User: What is the target, and where is the site?

Expert: It is the major subunit of CS1 type fimbriae from Gammaproteobacteria. The site lies mainly on strands and loops, mixing hydrophobic and charged side chains. Every structure and binding change discussed here is a computational prediction rather than an observation.

User: Here are the sequences.

Target: MIKQWAIAASLGAATLMSSQVFAAREEHEFEISVNIPTLAFYVIPAETDWIHREQRLPWNPHTSTLGGLRKYFDVKHDTSAIEARLESEPYISNGNDAENIYLRVSFNGQELSHDTQPRQVVSAQDAMTGSRVRLDIEPTVPSGGYKPGNFYGNVLLVFSAAAP

Starting antibody Fv: VH: EVKLEESGGGLVQAGGSMKLSCVASGFLFKNYLMNWVRQSPEKGLEWVAEISTKEQDYATHYAESVKGRFSISRDDSRSTVYLQMNNLRAEDTGIYYCTRQSYALFLALAYWGQGTSVTVSS VL: DIVLTQSPASLAVSPGQRATISCRPSESLDDILSLGFNWFQQKPGQPPKLLIYAASNLESGVPARFTGSGSGTDFSLNIHPMEEDDIAMYFCQQRYNSRRTFGGGTKLEIK

Predicted complex (target, then binder):
């Protein structure tokens, strides 16, 4: 018996780091939220201290490129495969929608979507055994390149059990 | 059944080096993180090191007290985890246990070897 | 790291009575971190043995007279009724940030 539970809705608004006019550094931050774990079904970060903080994508000033984020999760389900989806379209914004940086989110190698049915991300066998799997978040280069400014957003992952 | 058998302990002078081994059986070793925990009368139980799987590039974590001096490694083809201990100090004296977590028990350290004794003389 | 403070360091209990061992984390553990809170028993000459996982769940083969409870900054292990077989050291343990920290231990004896 598995149901989706309370989703922690997180807002990035108040955490806007004040980029002084004189700062050369741009901020690309977002927050990641996941389901509440139980012994019968859990998807938890392998290291717990980062999930409660805003995540920063690394900026490489030499190449003018934005890097991705890689985080590991421990997953378990007593009886079923684990499915995942995104609650909303994943992007970070500086307040100008034309300059949004969209994110490609993959869990255990499976790209997730916000507007379709959940995808299986852990087979029933691997979920019943338990395993450590990887979350990948990669920016998509906007057409016209990355624009200046501080970018903020949210990535909200929802995990559920596959129906038997 | 899960079995973990440590070896390689003994007497060593301060400043010396020693390498511990732990041979595992009864589970698919390559899929599991492995840990070392040590025990002394003065400090009790103290987690020492963890090594992850190939899928996580064999990433390692160390207790602050041993960082820079100890190195954990593994050989999945031999189902063996190692602890290389360098620049040993008297405070490293103790029984060293190889341990494995259990996903069914929310990653609790459910499986322990019998331990191997390390004595660092001054 | 989360520091675990166990009390008492030593406890003597008559057979049939209740033994209570306290463990206090240096930071309050929410429901998620509490899933990483465990109790171990260690008899002389043996490795530690897991008794309680996720604060209150008995490991297979552990007698029902062992009870784990607590939340936040106050966790306890209760043994009732105390039996001679329960003479051992007891340790609490917390998993945090891929690290594990142990309490200082409690020596439990027959009074």

HC and LC mark the antibody's heavy and light chains, each numbered sequentially. In the first step, what does LC leucine 35 to isoleucine do to affinity?

Expert: The starting antibody has no reliable placement on the target, so the contacts of LC Leu35, in CDR-L1, are unknown. The mutation reduces predicted affinity. The variant cannot be placed either, leaving the cause unclear. The starting design remains the current lead.

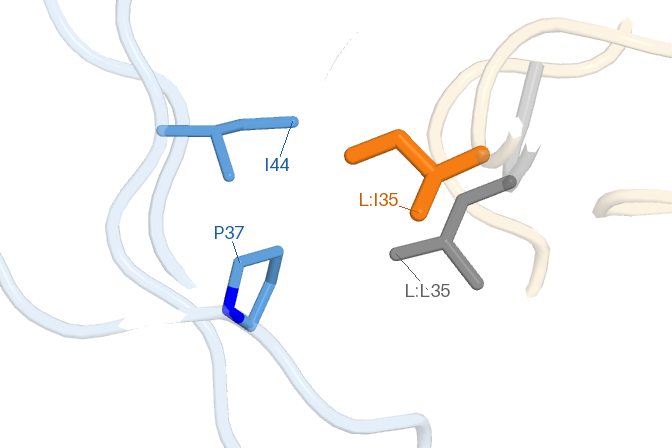
LC leucine 35 to isoleucine near target Pro37 and Ile44, with the old side chain gray, the new one orange and target residues blue. Dashes in these pictures mark polar contacts in a single prediction; the text counts only contacts that most of the models share.

User: After LC tyrosine 53 to tryptophan, how well does the antibody bind?

Expert: This framework tyrosine has no assignable contacts either. With tryptophan, the antibody is expected to bind less well. There is still no dependable pose to explain why, and tyrosine stays.

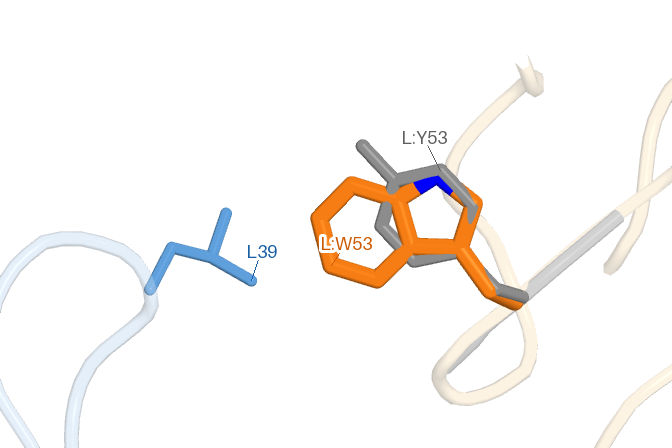
LC tyrosine 53 to tryptophan, with target Leu39.

User: Does HC glutamate 55 to valine hurt binding?

Expert: HC Glu55 lies in CDR-H2, its partners unknown. The mutation helps predicted binding greatly, and this variant becomes the current lead. A defined pose emerges, with valine against target Tyr72 and Val133. That hydrophobic patch probably suits a small nonpolar group better than a carboxylate, which is costly to remove from water.

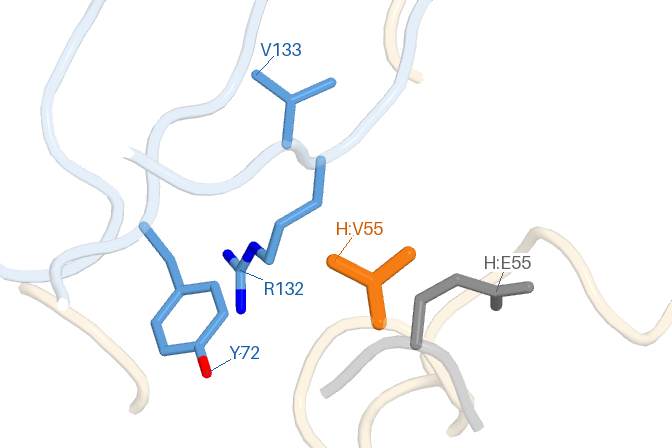
HC glutamate 55 to valine, with target Tyr72, Arg132 and Val133.

User: Predict which way HC leucine 33 to tryptophan shifts affinity.

Expert: HC Leu33, in CDR-H1, rests against target Arg132. Predicted affinity drops sharply, so leucine stays. The variant has no convincing pose, perhaps because the bulky indole cannot fit beside that arginine.

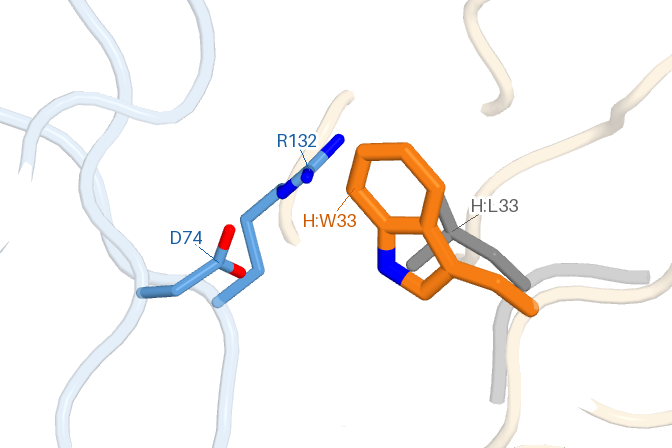
HC leucine 33 to tryptophan, overlaid on the earlier pose, with target Asp74 and Arg132.

User: With HC glutamine 101 to arginine, LC isoleucine 32 to leucine and LC tyrosine 96 to serine, does the antibody hold on more firmly?

Expert: HC Gln101, in CDR-H3, has no lasting target contact. LC Ile32, in CDR-L1, meets target Pro37, and LC Tyr96, in CDR-L3, grazes target Thr48 and Asp49. The modelled hold is far less firm, and the set is dropped. No reliable pose remains, and this step alone cannot assign blame.

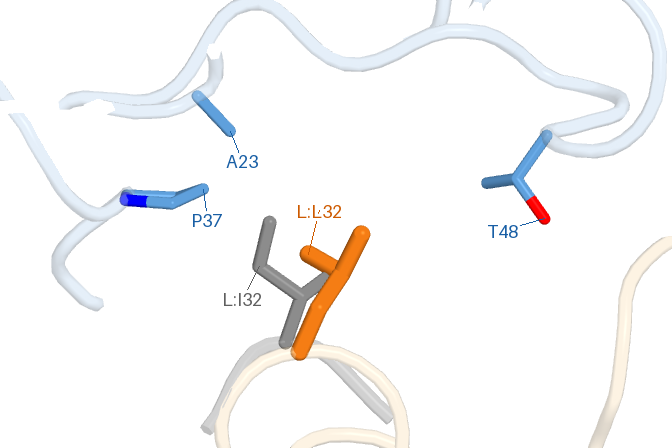
LC isoleucine 32 to leucine, overlaid on the earlier pose, with target Ala23, Pro37 and Thr48.

User: Characterise the outcome of HC glutamine 56 to glutamate together with HC glutamine 101 to arginine and LC isoleucine 32 to leucine.

Expert: HC Gln56, in CDR-H2, lies against target Tyr72 and Arg132, hydrogen bonding to the latter; the other two residues start as before. Predicted binding improves, and all three mutations enter the current lead.

HC Glu56 stays against target Tyr72 and forms a salt bridge with Arg132. HC Arg101 pairs with target Asp74, though close to the like charge of Arg132. LC Leu32 only brushes target Pro37, Ile44 and Thr48. Elsewhere, HC Tyr103 gains a hydrogen bond to target Asp74 and contact with Lys76, while LC Asn57 meets target Leu39. The complementary charges plausibly help, but this step isolates neither.

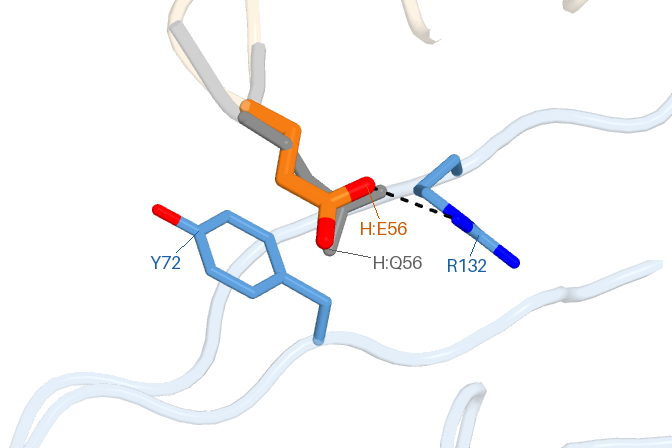
HC glutamine 56 to glutamate, with target Tyr72 and Arg132.

User: What does LC tyrosine 96 to serine alone do to affinity?

Expert: In the current lead, LC Tyr96 hydrogen bonds to target Asp49. Predicted affinity stays about the same, and tyrosine is kept. Serine just grazes target Thr48, LC Asn97 trades target Glu47 for Asp49, and LC Leu32 settles against target Ile44 and Thr48, possibly compensating.

This variant differs from the rejected triple mutant only in having glutamate at HC 56, which points to that residue's value in this setting.

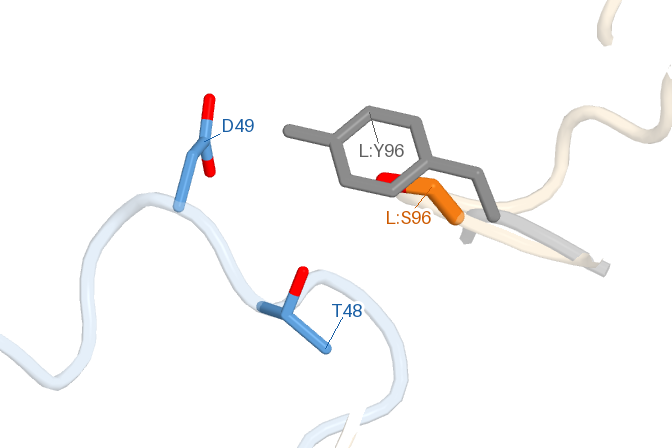
LC tyrosine 96 to serine, with target Thr48 and Asp49.

User: How well does the antibody bind after HC glutamate 56 to leucine?

Expert: HC Glu56 touches target Tyr72 and pairs with Arg132. The variant is expected to bind far less well and is discarded. It has no trustworthy pose. Leucine could offer packing, but presumably cannot make up for the salt bridge.

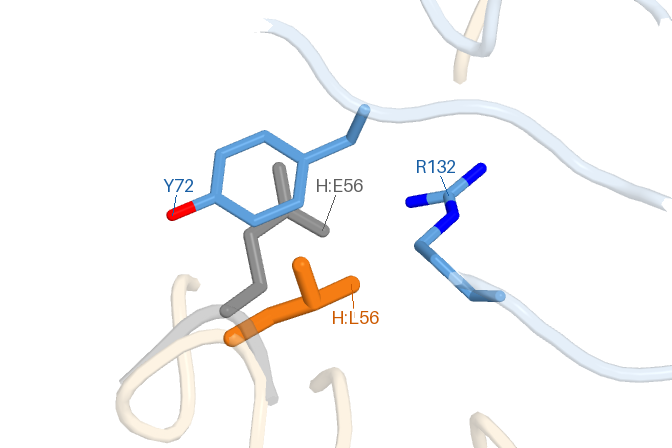
HC glutamate 56 to leucine, overlaid on the earlier pose, with target Tyr72 and Arg132.

User: Does combining HC arginine 101 to glycine, HC phenylalanine 106 to proline and LC tyrosine 53 to aspartate hurt binding?

Expert: HC Arg101 pairs with target Asp74. HC Phe106, in CDR-H3, covers target Leu39, Tyr42 and Ile44, and LC Tyr53 also meets Leu39. The combination badly hurts predicted binding and is dropped. The antibody can no longer be placed. Losing a salt bridge and two aromatic contacts could explain this, though their shares are unknown.

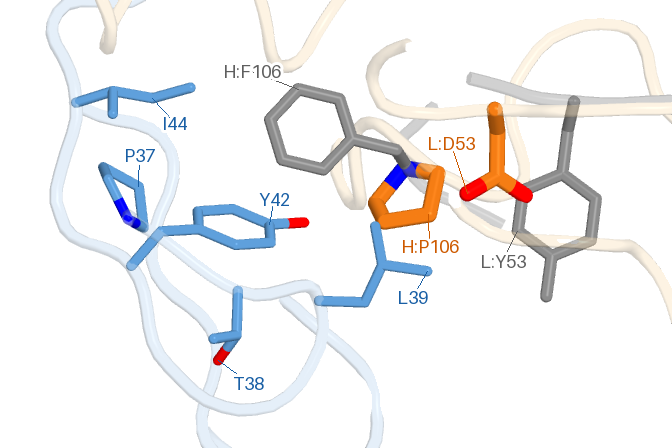
HC phenylalanine 106 to proline and LC tyrosine 53 to aspartate, with target Pro37, Leu39, Tyr42 and Ile44.

User: In which direction does HC arginine 101 to alanine shift affinity?

Expert: This replaces only the arginine paired with target Asp74. Predicted affinity moves downward, so arginine stays. Alanine makes no lasting contact, and HC Tyr103 loses its contact with target Lys76 and its hydrogen bonds to Asp74 and the Arg132 backbone. The arginine may therefore both supply charge and help position that tyrosine.

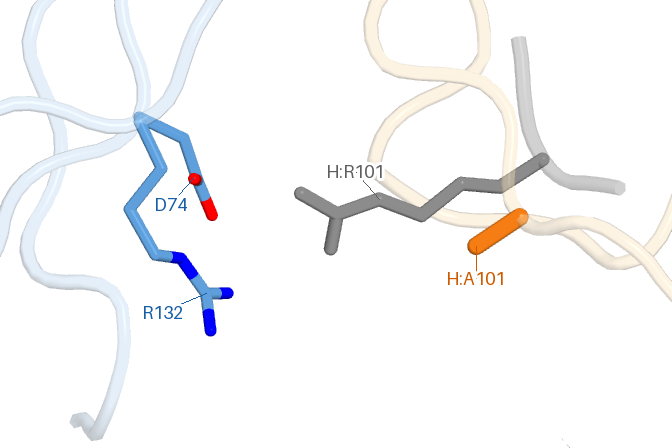
HC arginine 101 to alanine, with target Asp74 and Arg132.

User: Would HC tyrosine 103 to aspartate give a firmer hold?

Expert: HC Tyr103, in CDR-H3, nestles against target Asp74, Lys76, Gly130 and Ser131. It hydrogen bonds to Asp74 and the Arg132 backbone, while its own backbone bonds to target Tyr42. The predicted hold is much weaker, and tyrosine stays. No clear pose survives. Aspartate probably fills too little of the ring's space and may repel target Asp74.

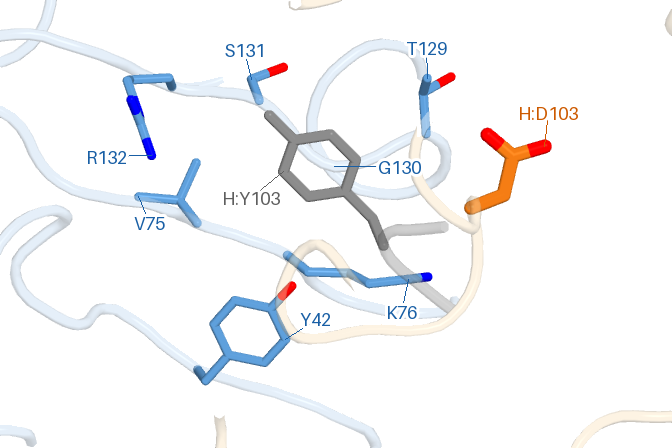
HC tyrosine 103 to aspartate, with target Tyr42, Lys76, Gly130, Ser131 and Arg132.

User: Characterise the outcome of LC tyrosine 53 to phenylalanine.

Expert: LC Tyr53 leans on target Leu39. Computed binding is essentially unchanged, and the current lead stands. Phenylalanine keeps that contact, suggesting the hydroxyl contributes little.

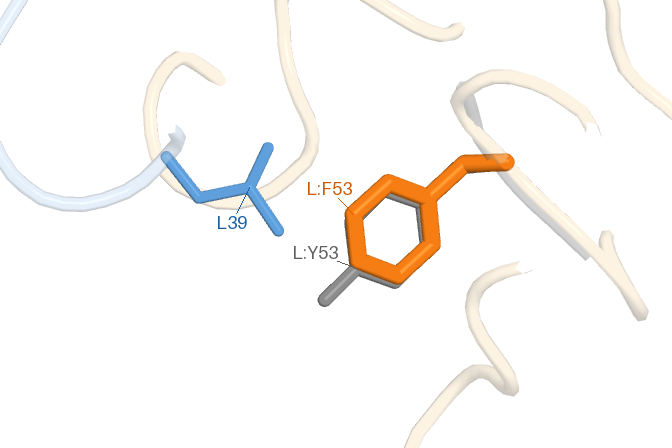
LC tyrosine 53 to phenylalanine, with target Leu39.

User: What does HC glutamate 56 to glycine do to affinity?

Expert: It removes the side chain that meets target Tyr72 and pairs with Arg132. Predicted affinity falls steeply, so glutamate stays. The pose shifts, glycine scarcely reaches Tyr72, HC Val55 loses that ring, and LC Ser98 loses its hydrogen bond to target Glu47. Taken with leucine and glutamine, this suggests the position needs a negative charge within reach of target Arg132.

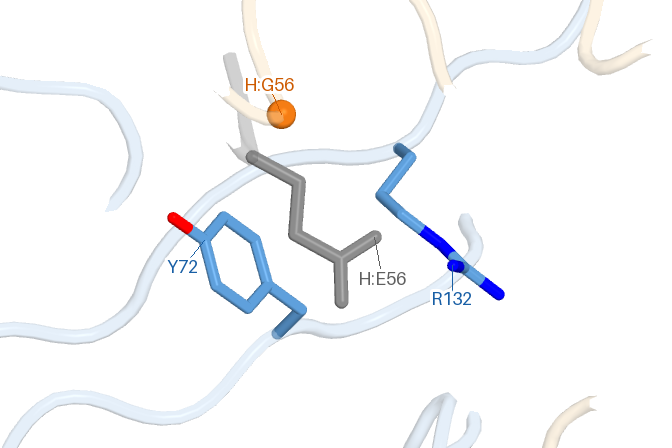
HC glutamate 56 to glycine, with target Tyr72 and Arg132.

User: After HC arginine 101 to leucine, HC phenylalanine 106 to valine and LC tyrosine 96 to glutamate, how well does it bind?

Expert: The old residues engage target Asp74, the patch of Leu39, Tyr42 and Ile44, and Asp49, respectively. Predicted binding is far poorer, and none of the mutations is kept. The pose is unresolved. A lost salt bridge, reduced hydrophobic cover and an acid near target Asp49 might each contribute.

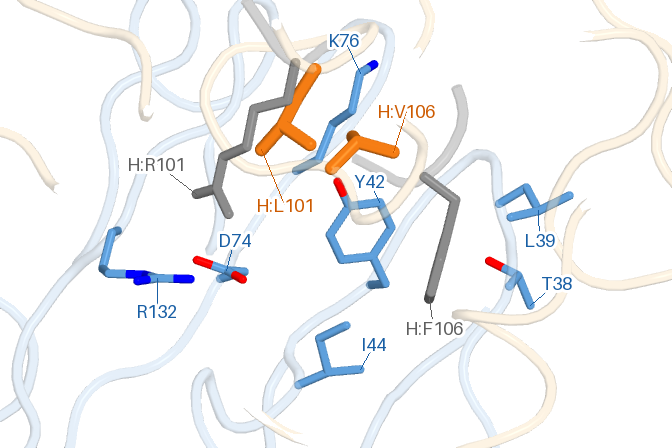
HC phenylalanine 106 to valine and HC arginine 101 to leucine, with target Leu39, Tyr42, Ile44, Asp74 and Arg132.

User: Does HC serine 102 to aspartate hurt binding?

Expert: HC Ser102, in CDR-H3, has no persistent target contact. The mutation helps predicted binding and joins the current lead. Aspartate has no persistent partner either, and LC Asn57 loses touch with target Leu39, so the contacts do not explain the gain.

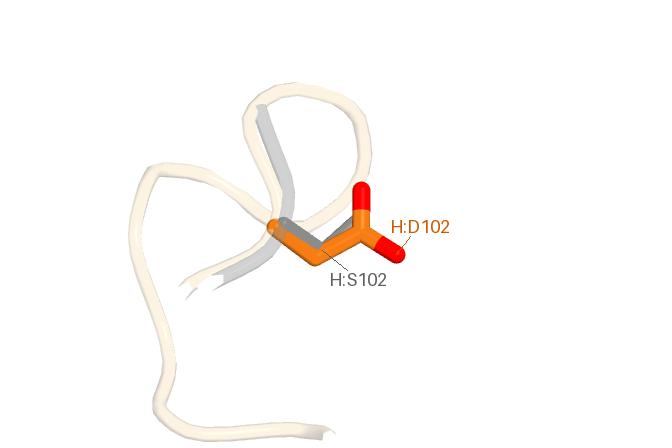
HC serine 102 to aspartate, with no target residue close enough to draw.

User: Predict the shift in affinity from HC leucine 33 to glycine, HC serine 52 to threonine and LC arginine 95 to lysine.

Expert: HC Leu33 rests on target Arg132, which HC Ser52, in CDR-H2, only skims. LC Arg95, in CDR-L3, brushes target Ile44. Expected affinity drops greatly, and the current lead stands. The variant has no reliable pose. Losing the leucine's packing is one possible cause, but the three effects cannot be separated.

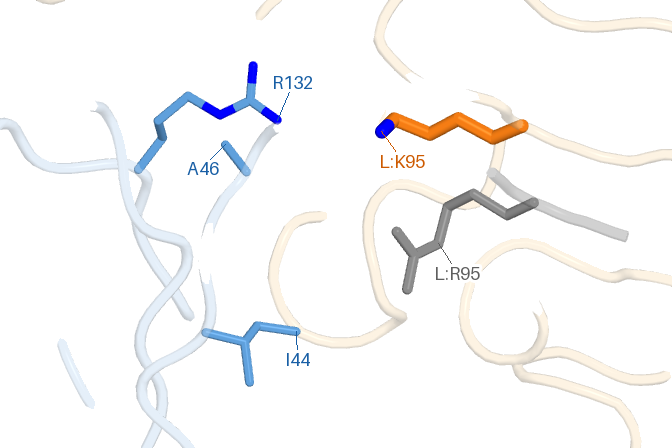
LC arginine 95 to lysine, with target Ile44, Ala46 and Arg132.

User: Which design is best overall?

Expert: The best by prediction is: VH: EVKLEESGGGLVQAGGSMKLSCVASGFLFKNYLMNWVRQSPEKGLEWVAEISTKVEDYATHYAESVKGRFSISRDDSRSTVYLQMNNLRAEDTGIYYCTRRDYALFLALAYWGQGTSVTVSS VL: DIVLTQSPASLAVSPGQRATISCRPSESLDDLLSLGFNWFQQKPGQPPKLLIYAASNLESGVPARFTGSGSGTDFSLNIHPMEEDDIAMYFCQQRYNSRRTFGGGTKLEIK

It carries HC glutamate 55 to valine, HC glutamine 56 to glutamate, HC glutamine 101 to arginine, HC serine 102 to aspartate and LC isoleucine 32 to leucine. Its predicted binding is far better than the starting design's, with a confidently modelled interface.

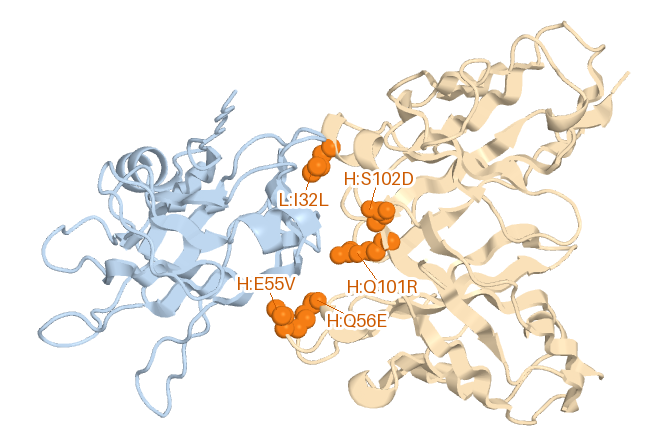
The whole final complex, with the target pale blue, the antibody pale orange and side chains that differ from the start as orange spheres.

User: What does this target want from a binder?

Expert: The predictions favor a small hydrophobic residue at HC 55 against target Tyr72 and Val133, plus two complementary charges: HC Glu56 for target Arg132 and HC Arg101 for target Asp74. They favor tyrosine at HC 103 for packing and hydrogen bonding, leucine at HC 33 beside target Arg132 and, for unclear reasons, aspartate at HC 102.

HC Phe106 covers target Pro37, Leu39, Tyr42 and Ile44, though its contribution, like that of LC Leu32, is never isolated. LC Asn97, LC Ser98 and HC His61 hydrogen bond to target Glu47 but are untested. LC 53 tolerates phenylalanine, and LC 96 tolerates serine.

The predictions argue against glutamate at HC 55, removing the charge at HC 56 or HC 101, aspartate at HC 103 and tryptophan at HC 33. In the starting design, they also disfavor isoleucine at LC 35 and tryptophan at LC 53.